Variants of a minibinder against a DUF1018 domain-containing protein

The target is a DUF1018 domain-containing protein from Acetobacteraceae.

Target sequence: MRHSRQDQKRLLALVHIAKKDLALEDESYRSLLHRIAGQNSARGMTEKQLNDVLAEFKRLGWEKSPRKKRYVAANRASVRKIFVLWGSLRDHLACKGSRAGLRVFVERMTGVSDPNFLDDQKAQQVIEALKAMQKRKRA

Starting binder sequence: SSEAEREEVRRLLARAKRLLAQIPNPDPKLVAELEESIPALERMEPPPVLGEERFDEPEDAIEYLVERLERALAQ

The predicted pose of the binder on its target:
Amino acid sequence: MRHSRQDQKRLLALVHIAKKDLALEDESYRSLLHRIAGQNSARGMTEKQLNDVLAEFKRLGWEKSPRKKRYVAANRASVRKIFVLWGSLRDHLACKGSRAGLRVFVERMTGVSDPNFLDDQKAQQVIEALKAMQKRKRA
Amino acid sequence: SSEAEREEVRRLLARAKRLLAQIPNPDPKLVAELEESIPALERMEPPPVLGEERFDEPEDAIEYLVERLERALAQ
Repeated sequence: MRHSRQDQKRLLALVHIAKKDLALEDESYRSLLHRIAGQNSARGMTEKQLNDVLAEFKRLGWEKSPRKKRYVAANRASVRKIFVLWGSLRDHLACKGSRAGLRVFVERMTGVSDPNFLDDQKAQQVIEALKAMQKRKRA
Repeated sequence: SSEAEREEVRRLLARAKRLLAQIPNPDPKLVAELEESIPALERMEPPPVLGEERFDEPEDAIEYLVERLERALAQ
């Protein structure tokens, strides 16, 4: 058996690094862990569970060994624009611009439960819907 | 923690110091995080918050630091 360190502990370290690189809020991070591995914490996950989580991070644009600025899902321009547009509609929304309300809206429109997990096409779809709502507000 | 766990943390801490010495222009935040963690890790205690990450076990914290140093050296 080869090991500079236990494979589980190294994979756990990589999960923490990916969370940092992707700038995920704790709520989104825990939601991702729950969706992928059925747990809200990476502590105690098996190697298989940790690899499944890392695969999802890679799908979101994470690179294990980046040579330049890393792709950061929470800082993507499209996702940031969704949060800005949602906030601008606060007075016209029953939920008053809440994050929970945004998640419901996004999930209904795209099937994705968190805006931070949208691919570019689905993020653009949400942006266009929010722009249409913005144009329909008074004046 | 067991004597085997203490020896492993000490070994990884030594490795972290050696990795840092090999990086020509290390990120000052990474350097500060390692330096601030050394006293706690030597006592087998959880170190201060590493960036935004918190670790309950010294073993997990030192593995995180070593992995970050290995990534920095590979870049």

All structures and binding effects described here are computed estimates, which only experiments could confirm.

The first variant is E63M, with the starting design as the baseline. E63 sits in the binder's third helix and rests against target K9. With methionine there, predicted affinity is higher, and the variant becomes the baseline. M63 lies along target K9 and R10, and binder E59 gains a salt bridge to target R5, although binder E67 loses touch with target L14 and I17. Lysine and arginine carry their charges on long hydrocarbon stems, and those stems probably make a good surface for a flexible nonpolar side chain.

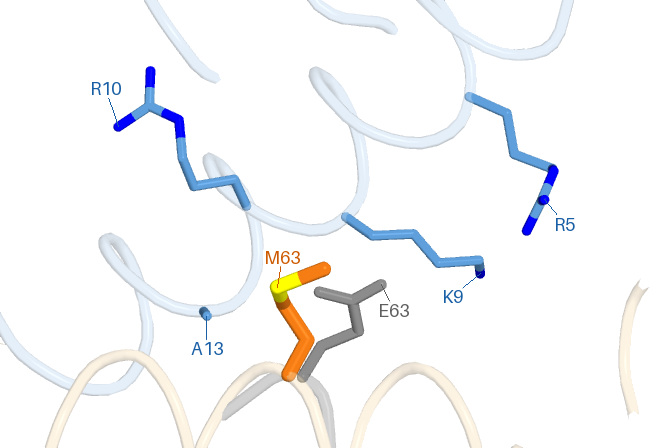
E63M near target R5, K9, R10 and A13, with the old side chain in gray, the new one in orange and target residues in blue. Only one of the repeated predictions is pictured each time, with dashes for its possible hydrogen bonds; only those that persist from model to model count as bonds in the text.

E67V/R71M changes the next two turns of that helix. E67 touches target R10 and A13, while R71 lies against target I17 and P66 and forms a salt bridge with D21. The pair is predicted to be advantageous and is carried forward. V67 meets target A13, L14 and I17, M71 contacts target I17 and K64, and binder E70 picks up a salt bridge to target R10. Covering a nonpolar patch with nonpolar side chains seems to outweigh the lost bridge to D21, though I cannot divide the credit between the mutations.

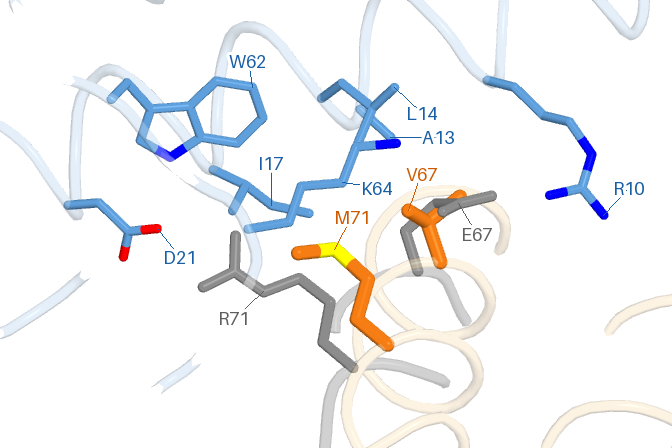
E67V and R71M among target R10, A13, L14, I17, D21, W62 and K64.

M63E returns glutamate to the position where methionine lies along target K9 and R10. The variant scores below the baseline, so M63 stays. The glutamate still touches both residues and even forms a salt bridge with R10. An exposed ion pair may repay little of the cost of pulling water off its charges, which would leave nonpolar packing as the better bargain here.

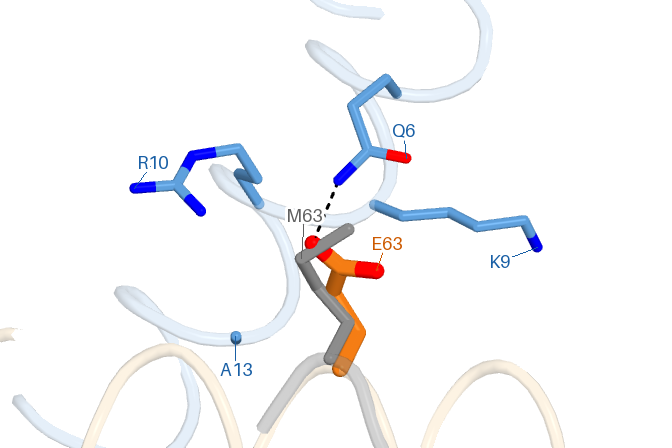
M63E beside target Q6, K9, R10 and A13.

E53D/Y64A alters a loop and the third helix together. In the binder's loop, E53 hydrogen-bonds to target H16; in the helix, Y64 covers target A13, H16 and I17. Predicted affinity is far lower, and neither mutation is kept. The binder cannot be placed reliably on the target, so there are no new contacts to read. I suspect the loss of the large aromatic surface, but the shorter acid at 53 could contribute too.

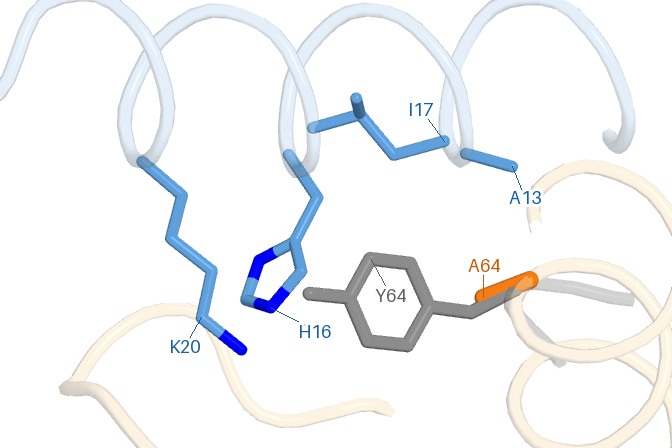
The Y64A mutation with target A13, H16, I17 and K20.

Next comes D60W/Y64K. D60, in the third helix, forms a salt bridge with target K9 and touches L12, a turn away from where Y64 meets target A13, H16 and I17. This combination is predicted to be very damaging and is set aside. Its binding geometry is uncertain. Plausibly it hurts both to replace a paired acid with a bulky ring and to put lysine on a nonpolar patch flanked by positive charges, but the two effects cannot be separated.

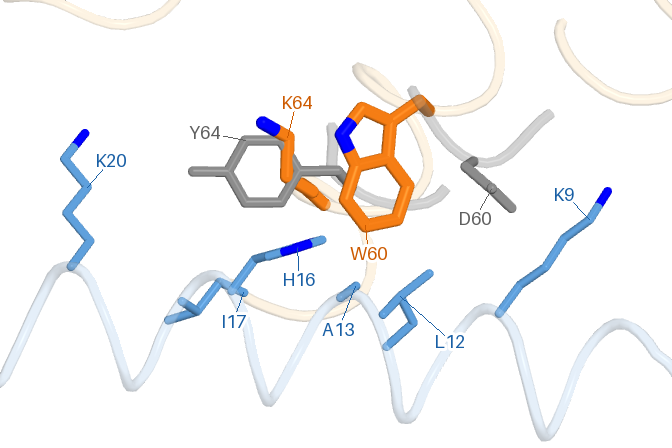
D60W and Y64K with target K9, L12, A13, H16, I17 and K20.

V67N puts a polar amide in place of the valine that sits against target A13, L14 and I17. It scores far below the baseline, and valine is retained. No dependable arrangement of the complex emerges. Since asparagine is close to valine in size, polarity is the likely trouble: these target side chains offer an amide no hydrogen-bond partners to replace the water it would shed.

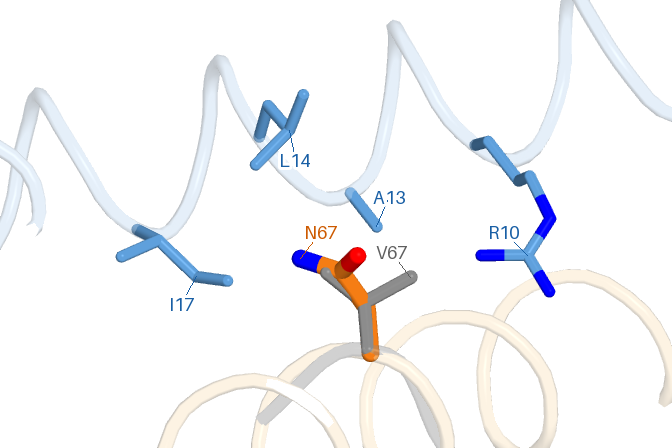
V67N, overlaid on the baseline's pose, with target R10, A13, L14 and I17.

M71V acts near the end of the third helix, where methionine reaches target I17 and K64. The mutation is predicted to be harmful, leaving the baseline as it is. V71 only grazes target K64 and K69 and no longer contacts I17. Being nonpolar is apparently not enough at this position; the side chain probably needs methionine's length to span the gap.

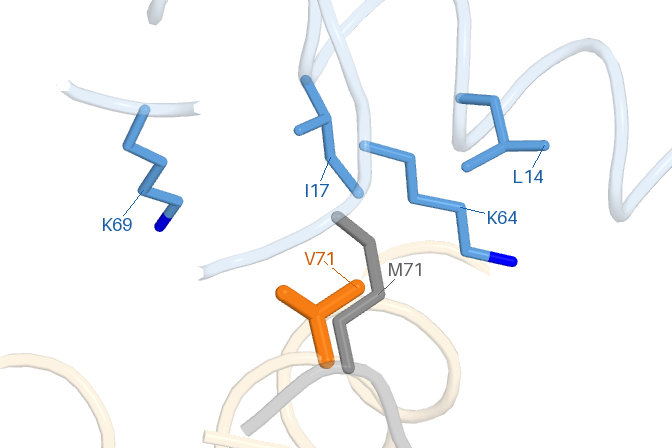
M71V alongside target L14, I17, K64 and K69.

Back in the binder's loop, E57D shortens an acid that forms a salt bridge with target R43. Predicted affinity is about the same, and the baseline keeps E57. The aspartate pairs with target K9 instead. With more than one basic residue within reach, the loop seems able to trade one ion pair for another at little cost.

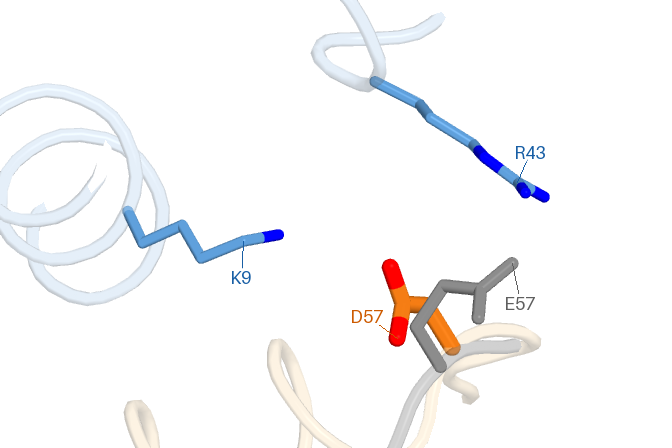
E57D with target K9 and R43.

R68K exchanges one positive side chain for another in the third helix. R68 leans on target I17 and lies close to the like charge of target K20. Here the lysine variant scores below the baseline and is not adopted. K68 has the same neighbors, but binder D60 loses its contact with target L12, and binder Y64 its contact with target A13. The cost may come from a small shift in how this particular binder sits, since the contacts at 68 itself do not explain it.

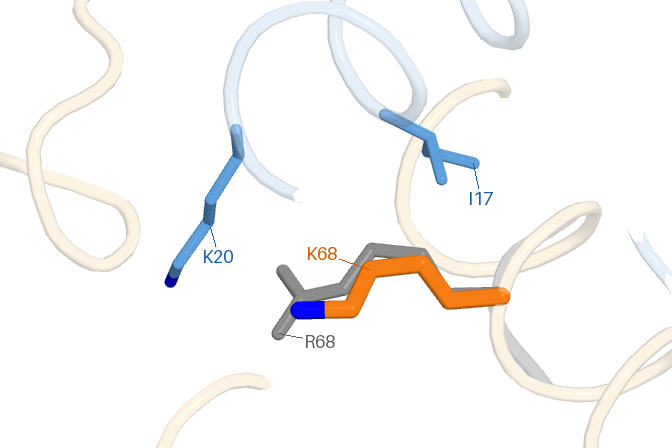
R68K next to target I17 and K20.

E5Y/M63S combines mutations in the first and third helices. E5 only brushes target R5, whereas M63 lies against target K9 and R10. Predicted affinity is lower, and both are dropped. Y5 makes no consistent contact with the target, and S63 keeps K9 but loses R10. Less nonpolar packing at 63 would fit the comparison with glutamate, although an effect of the tyrosine cannot be excluded.

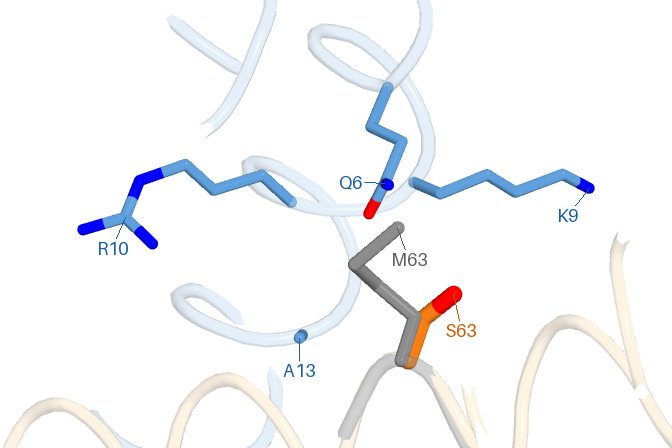
The M63S mutation near target Q6, K9, R10 and A13.

D60E/V67A lengthens the acid that pairs with target K9 and touches L12, and trims the valine facing target A13, L14 and I17. Together they are predicted to be very harmful, so the baseline stands. The modelled complex is too uncertain to inspect. Alanine may leave the nonpolar patch poorly covered, and glutamate may misplace the charge at 60. Either or both could be responsible, conservative as the substitutions look.

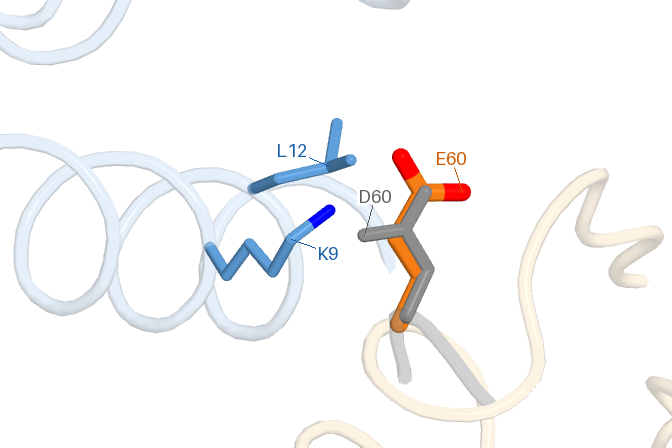
The D60E mutation beside target K9 and L12.

V67Y places a large aromatic ring where valine contacts target A13, L14 and I17. Predicted affinity is much lower, and V67 again remains. With no trustworthy placement of the binder, I can only infer that tyrosine is too bulky to fit between the binder and target helices. Taken with asparagine, it suggests that this site selects for both compact size and nonpolar character.

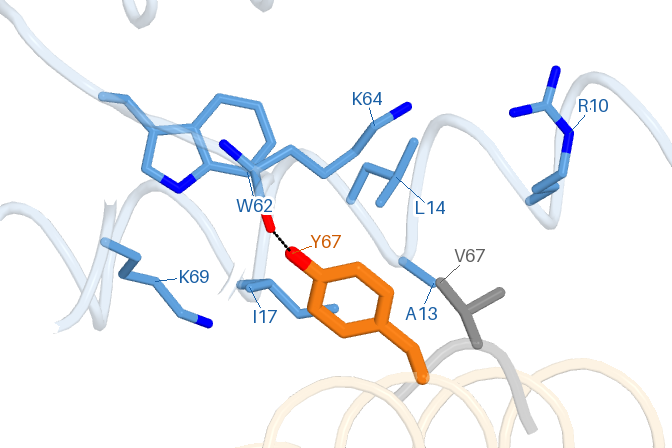
V67Y amid target R10, A13, L14, I17, W62, K64 and K69.

Q75E adds a negative charge to the binder's C-terminal residue, which rests on target P66. The mutation is predicted to be harmless but brings no gain, and it is not carried forward. E75 touches P66 just as the glutamine does. This peripheral contact probably cares little whether the side chain ends in an amide or an acid.

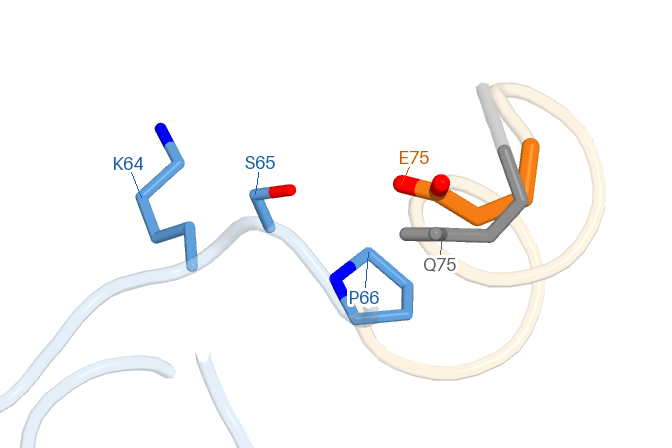
Q75E by target K64, S65 and P66.

Y64G removes the whole side chain that covers target A13, H16 and I17. The variant scores far below the baseline and is discarded. It yields no well-defined bound position, but with no accompanying mutation, the loss can be assigned to position 64. Glycine both takes away the ring's packing surface and tends to destabilize helices, and each may play a part.

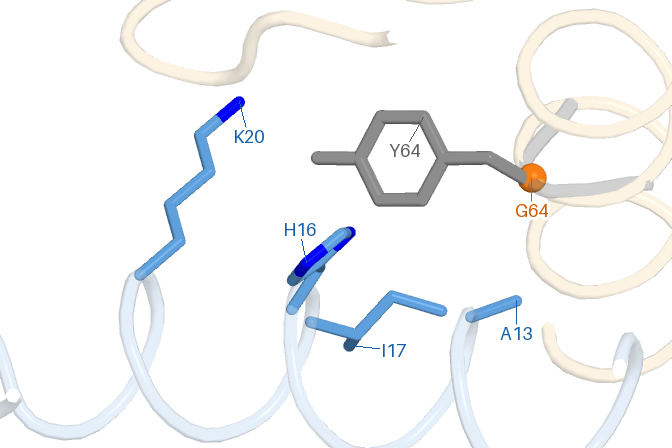
Y64G opposite target A13, H16, I17 and K20.

L50G introduces glycine into the binder's loop, replacing a leucine that has no lasting contact with the target. This is predicted to be helpful, and the variant becomes the baseline. G50 itself only skims target H16, but its neighbors rearrange. Binder E53 trades a hydrogen bond to target H16 for one to target Y29, and binder E52 settles against target D26 despite their like charges. My reading is that glycine's backbone freedom lets the loop take a shape that fits the target better.

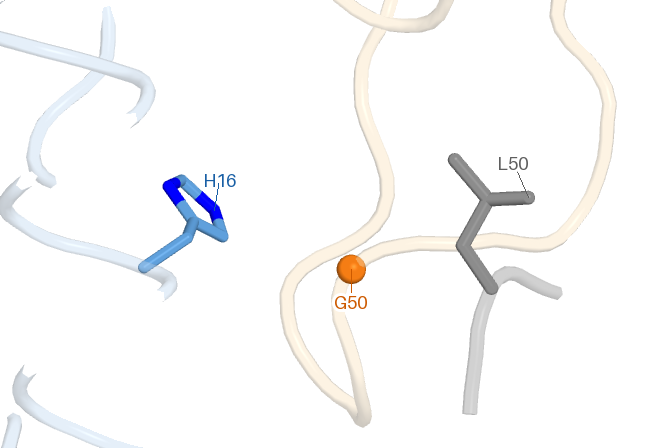
L50G near target H16, with the previous binder superposed on the variant's pose.

D56Q/Y64V neutralizes a loop aspartate that lies against target R43 in a salt bridge, and shrinks the tyrosine over target A13, H16 and I17. The pair is predicted to be severely damaging, and the baseline is unchanged. Q56 scarcely reaches R43, while V64 keeps A13 and I17 but loses H16. Binder D60 gains a bridge to R43, yet binder E52 leaves target D26, and binder E53 loses its hydrogen bonds to target Y29 and S41. The loop appears to have lost its seating, which either mutation might cause.

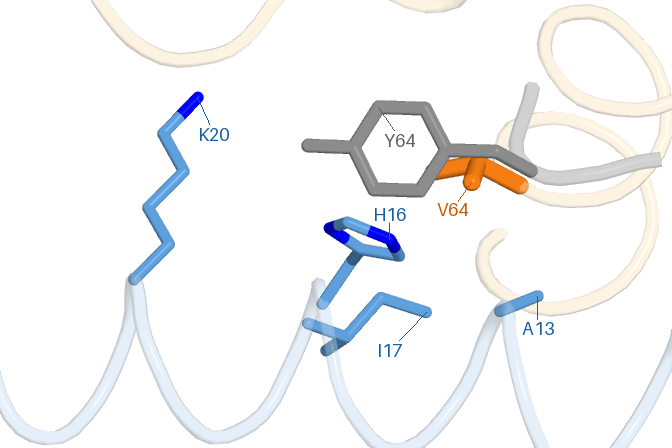
The Y64V mutation facing target A13, H16, I17 and K20.

R68K is now made in the baseline that carries G50, where the arginine still touches target I17 near K20. In this setting it is predicted to be tolerated, scoring about level with the baseline, which keeps R68. K68 preserves the I17 contact and remains close to K20, and this time no contacts are lost elsewhere. The earlier penalty therefore seems to depend on the surrounding design.

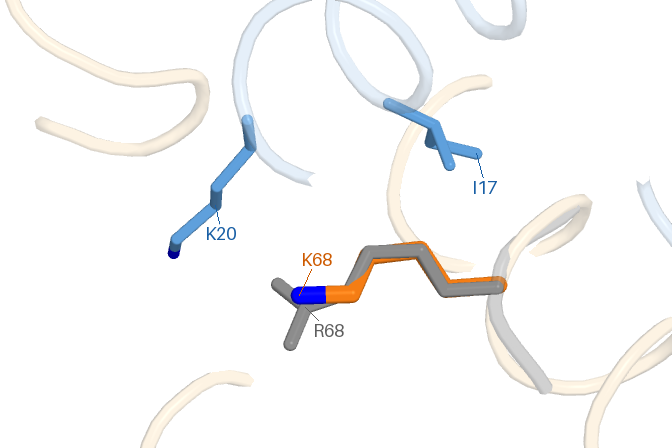
R68K in the G50 background, with target I17 and K20.

The best design overall is L50G/E63M/E67V/R71M. It scores far above the starting binder, and its interface is modelled with confidence.

Final binder sequence: SSEAEREEVRRLLARAKRLLAQIPNPDPKLVAELEESIPALERMEPPPVGGEERFDEPEDAIMYLVVRLEMALAQ

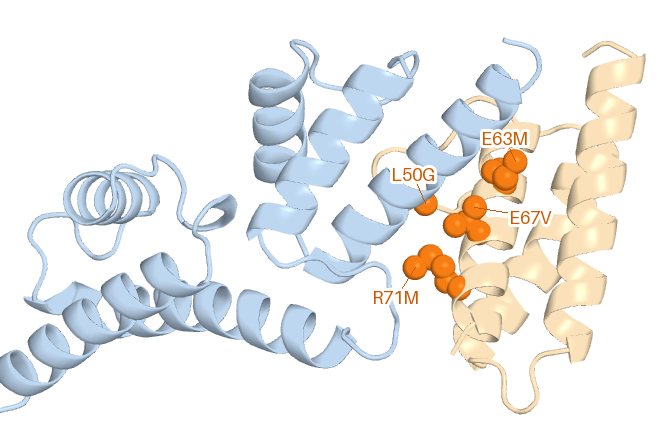
The whole final complex, with the target in pale blue, the binder in pale orange and side chains that differ from the start as orange spheres.

The predictions favor a binder whose third helix covers the target's A13, L14, H16 and I17 with well-fitted, largely nonpolar side chains. Binder positions 64 and 67 appear most critical, with tyrosine preferred at 64 and compact valine at 67. On either side, long flexible methionines suit position 63, along the stems of target K9 and R10, and position 71, reaching target I17 and K64.

Around that core, the favored design pairs binder acids with target bases: D56 with R43, E59 with R5, D60 with K9 and E70 with R10, although no variant isolates the worth of these bridges. Glycine at binder position 50 seems to help the loop bring E53 to target Y29. Conservative changes at binder positions 57 and 75 make little difference, and lysine at 68 depends on context. What the predictions argue against is removing the ring at 64, a polar or bulky residue at 67, a short side chain at 71, and glutamate at 63, even where it can form a salt bridge.